# Editing a nanobody against a DUF4258 domain-containing protein

Target, a DUF4258 domain-containing protein: MDIEAIRKAIILNCYEISQHAEREWHNDYLMLADLENAVLTGEIIEMYPDDPRGASCLISGKTTDRSPVHIVIGFLPKGWIRFITVYVPDPNKWEPDWKTRIKR

Starting binder, a nanobody numbered sequentially along its chain: EVKLVESGGGLVQPGGSLRLSCAASGSTSSLFVVGWYRQTPGKQRDLVADIFSSGRAIYGDSVKGRFTISRDNTKNTVYLQMNSLKPEDTAVYYCYGAAYNKVVYWGQGTQVTVSS

All structures and binding outcomes here were computed from models of the interface, not measured.

## Mutant 1: aspartate 50 to threonine, phenylalanine 52 to valine

The thing to know about these edits in the binder's CDR2 loop is that they were predicted to weaken the interaction greatly. Asp50 had formed a salt bridge with target Lys8, and Phe52 had packed against target Glu4. The mutant had no reliable pose. Losing the charge, the ring or both could have been responsible, and the starting design was kept.

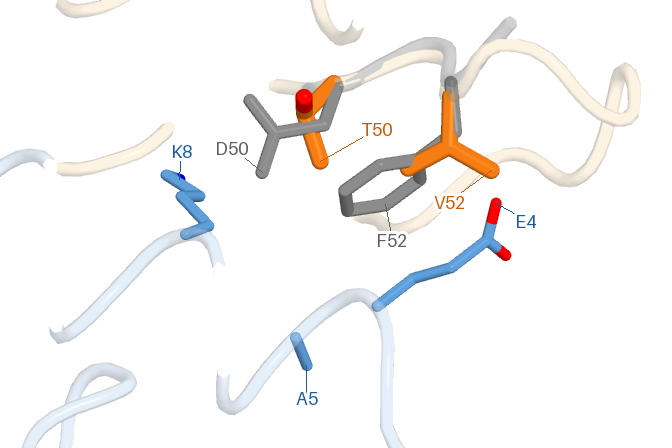
Aspartate 50 to threonine and phenylalanine 52 to valine, overlaid on the earlier pose, with old side chains gray, new ones orange and target Glu4, Ala5 and Lys8 blue. In every panel, a dashed line is a polar contact in that particular model; the description keeps to bonds found in a majority of the models.

## Mutant 2: phenylalanine 52 to proline

The predicted binding verdict for this CDR2 edit was much worse. The ring that had rested on target Glu4 was gone, and the binder could not be placed with confidence. Proline offers less packing surface and restricts the backbone, either of which may have mattered.

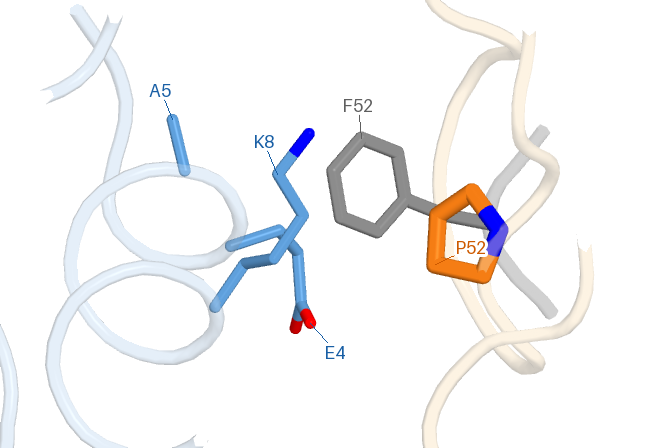
Phenylalanine 52 to proline, with target Glu4, Ala5 and Lys8.

## Mutant 3: aspartate 50 to glutamine

This CDR2 edit likely made a far looser binder than the starting design. Glutamine can hydrogen-bond, but it is longer than aspartate and lacks the charge for a salt bridge with target Lys8. No dependable pose emerged, suggesting that polarity alone was not enough.

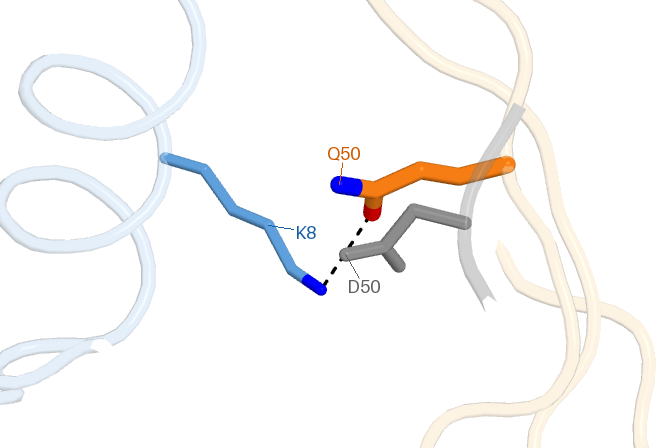
Aspartate 50 to glutamine, with target Lys8.

## Mutant 4: tyrosine 100 to aspartate

The binding outlook for this CDR3 edit was likely neutral. Tyr100 had only grazed target Arg7, Ile11 and Leu40, and Asp100 still brushed the last two. Elsewhere, binder Arg56 gained a salt bridge with target Glu4. The ring apparently contributed little in this design, and the edit was not carried forward.

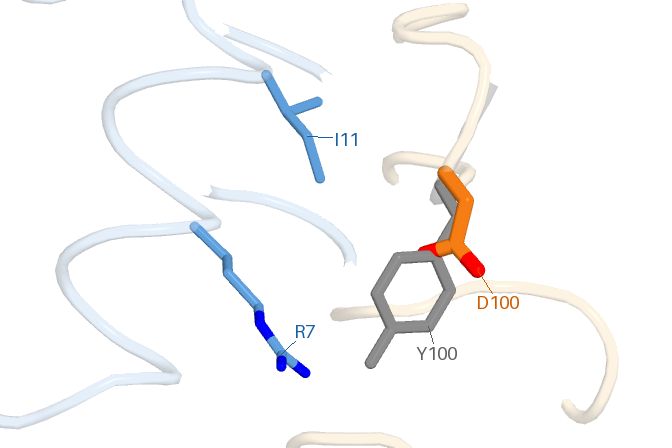
Tyrosine 100 to aspartate, with target Arg7 and Ile11.

## Mutant 5: aspartate 50 to glutamate

This CDR2 edit was expected to lower affinity sharply. Glutamate kept the negative charge that had paired with target Lys8, yet no trustworthy pose was found. It is one methylene longer than aspartate, so the site probably needed the charge at a particular reach.

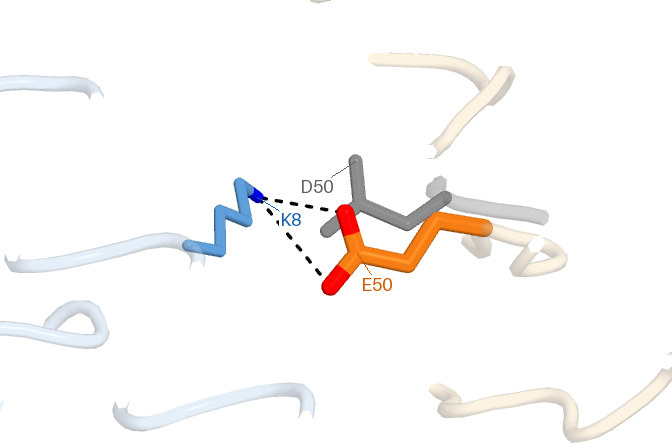
Aspartate 50 to glutamate, with target Lys8.

## Mutant 6: phenylalanine 32 to leucine, tyrosine 96 to glycine

For predicted binding, these edits in CDR1 and CDR3 were together neutral. Phe32 had packed on target Lys8 and Ile11, and Leu32 also reached Glu4 and Arg7. Gly96 gave up the tyrosine's hydrogen bond to target Lys8.

Elsewhere, binder Val33 met target Lys8, Phe52 met target Ala5, and Ser54 gained a backbone hydrogen bond with target Glu4, while Asp46 lost its salt bridge to target Lys78. Gains and losses may have cancelled, and neither edit was kept.

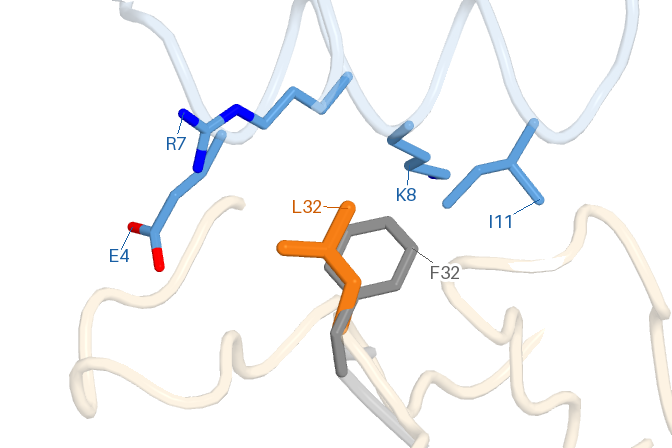
Phenylalanine 32 to leucine, with target Glu4, Arg7, Lys8 and Ile11.

## Mutant 7: serine 54 to phenylalanine

The main point about this CDR2 edit was that it greatly weakened the modelled interaction. Ser54 had hydrogen-bonded to target Glu4, and the mutant had no convincing pose. A bulky ring with no hydroxyl probably made a poor neighbor for that carboxylate.

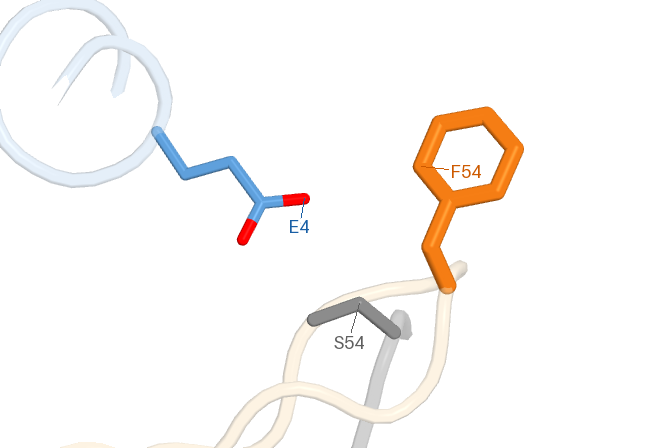
Serine 54 to phenylalanine, with target Glu4.

## Mutant 8: phenylalanine 32 to tyrosine

The computed verdict on binding for this CDR1 edit was an improvement. Phe32 had lain against target Lys8 and Ile11. Tyr32 instead packed on Glu4, Arg7 and Ile11 and hydrogen-bonded to the backbone of Glu4. A ring with a polar tip seemed to suit this partly charged, partly hydrophobic face of the target's helix. This mutant became the best design so far.

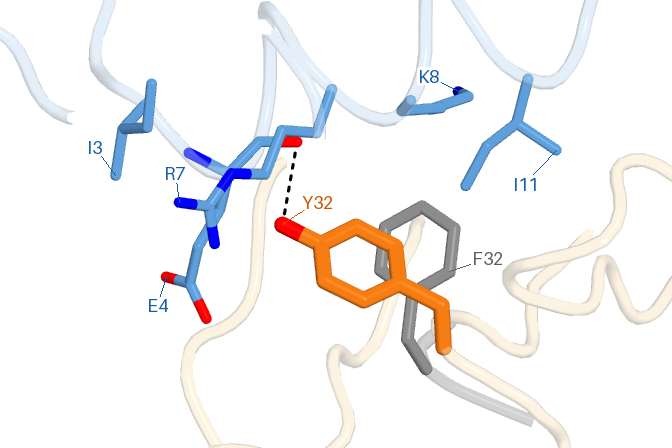
Phenylalanine 32 to tyrosine, with target Glu4, Arg7, Lys8 and Ile11.

## Mutant 9: alanine 99 to glycine

This CDR3 edit likely made a tighter binder than the best design so far. Alanine and glycine both only skimmed target Ile11, but the neighboring binder Tyr100 now packed against it. Glycine's flexibility may have let the loop settle differently. Binder Tyr32 lost its hydrogen bond to the target backbone, so that bond appeared dispensable. The edit was carried forward alongside Tyr32.

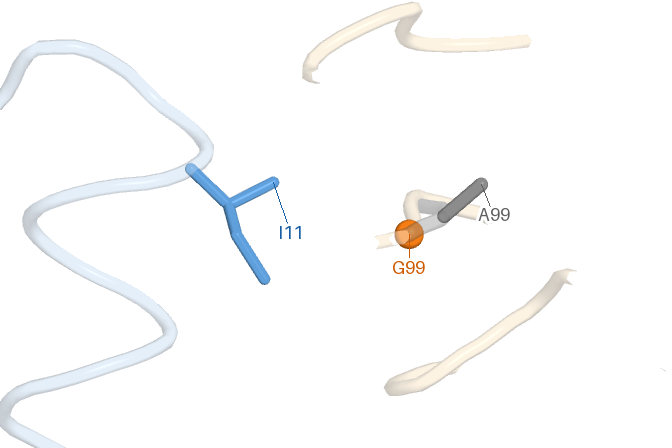
Alanine 99 to glycine, with target Ile11.

## Mutant 10: aspartate 50 to glutamate

On the design carrying Tyr32 and Gly99, the outlook for this CDR2 edit was likely strongly negative for binding. Aspartate's packing and salt bridge with target Lys8 again gave way to an uncertain pose. The changes in the other loops apparently did nothing to accommodate the longer acid.

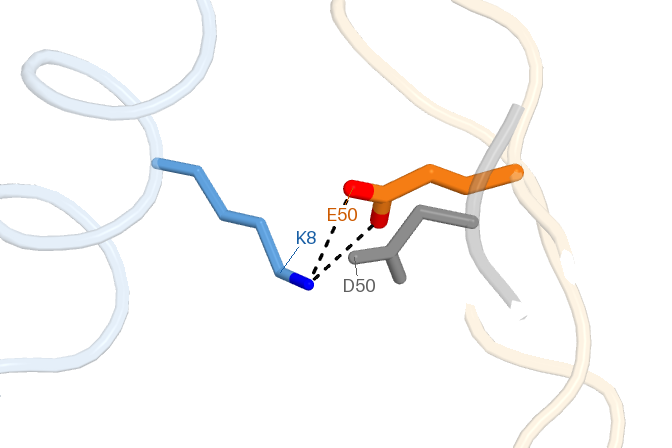
Aspartate 50 to glutamate, with target Lys8.

## Mutant 11: glycine 99 to glutamate

This CDR3 edit was expected to leave affinity about intact. Like glycine, Glu99 made only glancing contact with target Ile11. Binder Tyr100 traded its packing on Ile11 for a hydrogen bond to the backbone of target Leu40. Binder Tyr32 regained its bond to the target Glu4 backbone, and Asp46 formed a salt bridge with target Lys78.

Since a long, charged residue did about as well, small size alone could not explain glycine's advantage over alanine. Gly99 stayed.

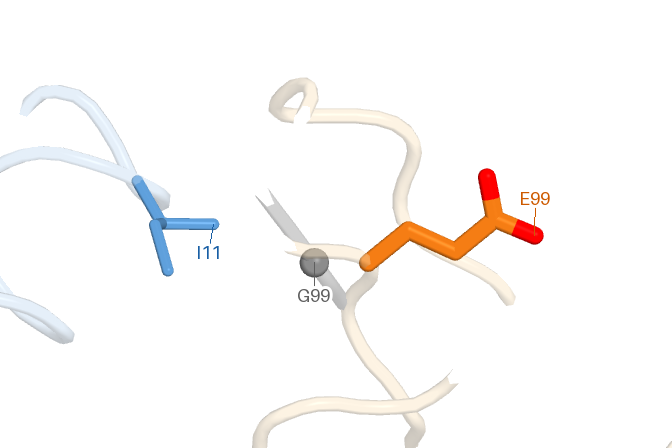
Glycine 99 to glutamate, with target Ile11.

## Mutant 12: alanine 98 to aspartate

For modelled binding, this CDR3 edit was highly detrimental. Ala98 had sat in light contact with target Ile11 and Leu12, and the mutant could not be positioned reliably. A carboxylate beside these hydrophobic side chains would probably lose water without finding a partner. Unlike position 99, this position did not tolerate an acid.

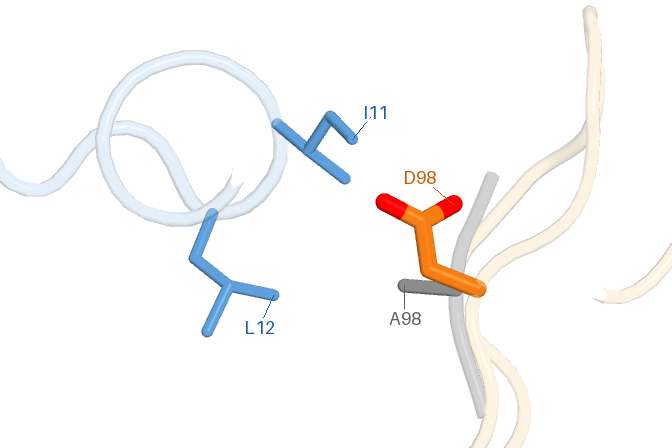
Alanine 98 to aspartate, overlaid on the earlier pose, with target Ile11 and Leu12.

## Mutant 13: lysine 102 to tyrosine

What mattered about this CDR3 edit was that it weakened the predicted interaction. Lys102 had packed on target Ile11, hydrogen-bonded to Asn13 and formed a salt bridge with Glu36. Tyr102 packed on target Ile10, Ile11 and Glu36 and hydrogen-bonded to Glu36, but lost the charge pairing and the Asn13 bond.

Binder Tyr32 also regained its bond to the target Glu4 backbone, and Tyr96 packed on target Lys8. These gains apparently did not make up for the lysine's amine, and Lys102 was retained.

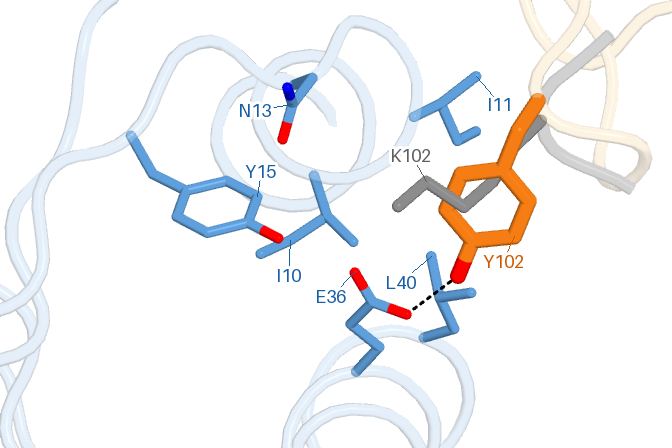
Lysine 102 to tyrosine, with target Ile10, Ile11, Asn13 and Glu36.

## Mutant 14: phenylalanine 52 to glutamine

The verdict on predicted binding for this CDR2 edit was far worse. In the best design so far, Phe52 packed against both target Glu4 and Lys8. With glutamine, no credible pose was found. Although both target residues are charged, their hydrocarbon stems seemed to favor a flat, nonpolar partner over a flexible amide.

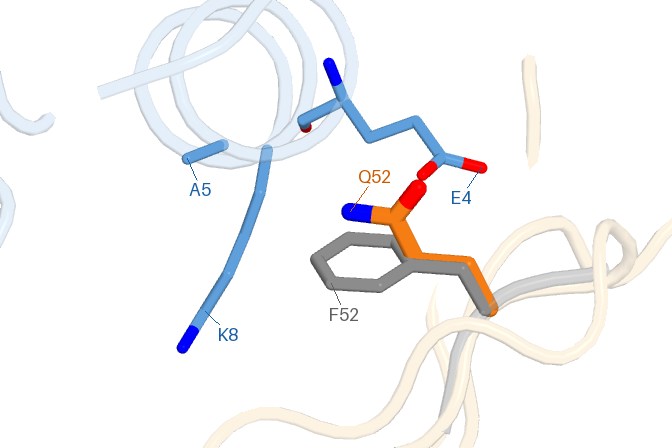
Phenylalanine 52 to glutamine, overlaid on the earlier pose, with target Glu4, Ala5 and Lys8.

## Mutant 15: phenylalanine 52 to leucine, arginine 56 to proline

These CDR2 edits likely made a much looser binder than the best design so far. Phe52 had covered target Glu4 and Lys8, while Arg56 had formed a salt bridge with target Asp2 and leaned on Glu4. The mutant's pose was unreliable. It had lost a ring and a charge and gained a backbone constraint, and this comparison could not separate those effects.

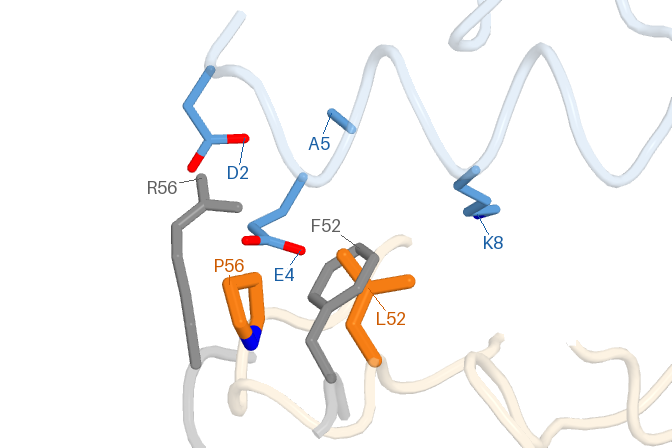
Phenylalanine 52 to leucine and arginine 56 to proline, with target Asp2, Glu4, Ala5 and Lys8.

## Mutant 16: arginine 56 to serine, tyrosine 100 to phenylalanine

The binding outlook for these edits in CDR2 and CDR3 was likely positive. Ser56 replaced the arginine's salt bridge to target Asp2 and packing on Glu4 with a hydrogen bond to Glu4. Phe100 lost the hydrogen bond that Tyr100 had been making to target Arg7, but kept its packing on Ile11 and Leu40. Binder Ile58 also came to rest on target Ala5.

A short hydroxyl side chain plausibly suited the carboxylate, and a plain ring the hydrophobic patch, but neither edit could be credited alone. Both were carried into the new best design so far.

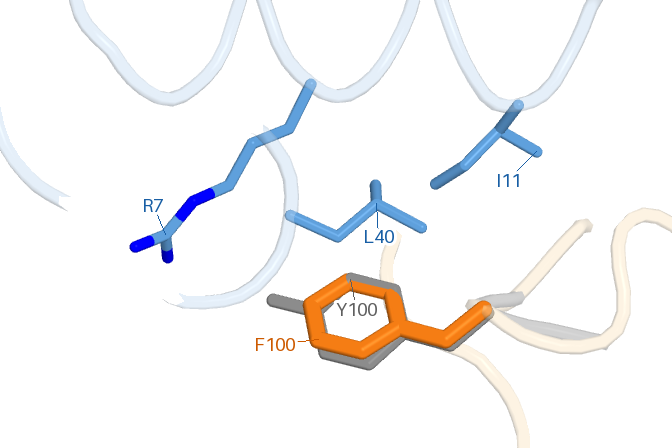
Tyrosine 100 to phenylalanine, with target Arg7, Ile11 and Leu40.

## Mutant 17: phenylalanine 52 to leucine

On its own, this CDR2 edit was expected to lower affinity. Leu52 still packed on target Glu4 and Lys8, but the binder lost the hydrogen bonds from framework Tyr37 to Lys8 and from Ser56 to Glu4, along with the packing of Val104 on target Leu12. The ring may have helped seat the wider interface in a way leucine only partly reproduced. Phe52 was retained.

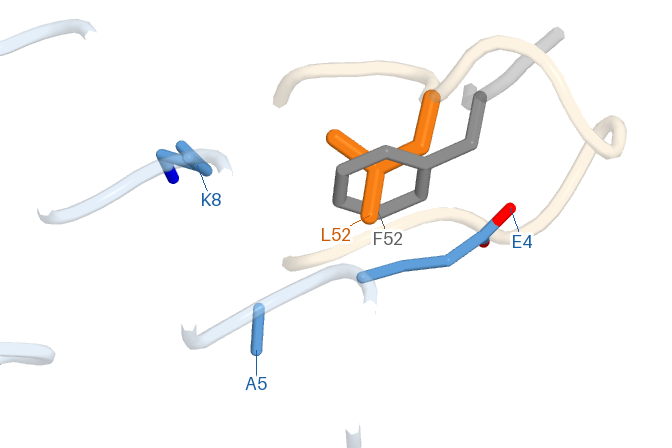
Phenylalanine 52 to leucine, with target Glu4, Ala5 and Lys8.

## Mutant 18: tyrosine 32 to glutamate

For computed binding, this CDR1 edit was detrimental. Tyr32 had packed on target Glu4, Arg7 and Ile11. Glu32 kept only the Ile11 packing and brought its negative charge close to Glu4. Repulsion and lost packing probably both contributed, and Tyr32 stayed.

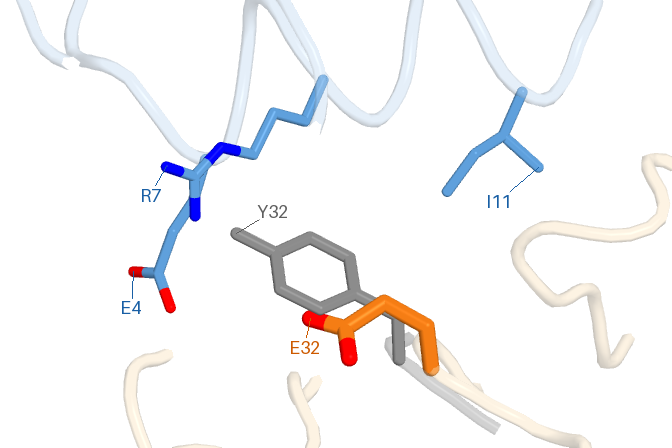
Tyrosine 32 to glutamate, with target Glu4, Arg7 and Ile11.

## Mutant 19: tyrosine 32 to aspartate, phenylalanine 52 to aspartate

The thing to note about these edits in CDR1 and CDR2 was that they were predicted to weaken the interaction severely. Tyr32 had lain against target Glu4, Arg7 and Ile11, and Phe52 against Glu4 and Lys8. With both replaced, no confident placement emerged. Short acids likely removed packing and crowded negative charge around Glu4, though their separate effects were unknown.

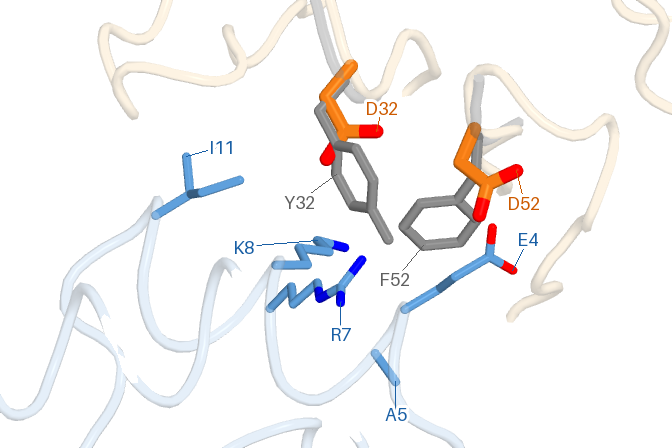
Tyrosine 32 to aspartate and phenylalanine 52 to aspartate, overlaid on the earlier pose, with target Glu4, Arg7, Lys8 and Ile11.

## The overall best design

Mutant 16 was the overall best. It carried phenylalanine 32 to tyrosine, arginine 56 to serine, alanine 99 to glycine and tyrosine 100 to phenylalanine. Its interface was modelled with confidence, and it was predicted to bind far better than the starting design.

Final sequence: EVKLVESGGGLVQPGGSLRLSCAASGSTSSLYVVGWYRQTPGKQRDLVADIFSSGSAIYGDSVKGRFTISRDNTKNTVYLQMNSLKPEDTAVYYCYGAGFNKVVYWGQGTQVTVSS

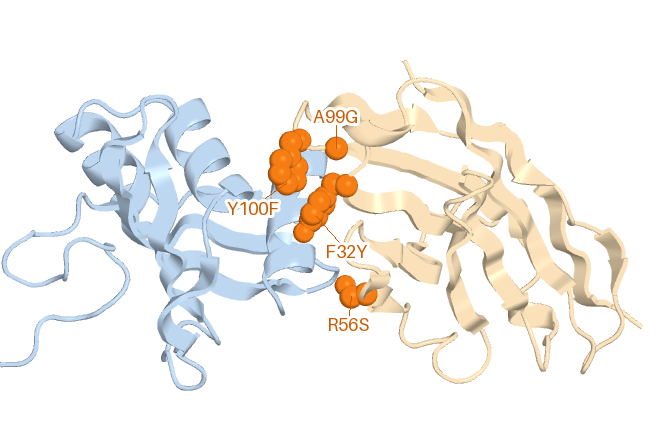
The whole final complex, with the target pale blue, the binder pale orange and the side chains that differ from the start as orange spheres.

## What this target wants from a binder

The predictions favored a binder built around the target's helical face at Glu4, Arg7, Lys8, Ile11 and Leu12. Target Lys8 was best met by binder Asp50, whose charge and length both seemed to matter, with hydrogen bonds from Tyr37 and Tyr96. Target Glu4 was met by the small hydroxyl side chains of binder Ser54 and Ser56. Aromatic rings were favored along the helix, with tyrosine at binder position 32 and phenylalanine at 52, where every replacement tried fared worse.

In CDR3, the favored design placed Phe100 against target Ile11 and Leu40, Val104 against target Leu12, and the positive charge of Lys102 by target Asn13 and Glu36. Glycine or glutamate suited binder position 99. The starting salt bridges to target Asp2 and Lys78 appeared dispensable.

The predictions argued against lengthening or neutralizing binder Asp50, removing the ring at 52, placing a bulky nonpolar residue at 54, or trading Lys102 for an aromatic. They also disfavored an acid at binder position 32, near target Glu4, or at 98, beside target Ile11 and Leu12.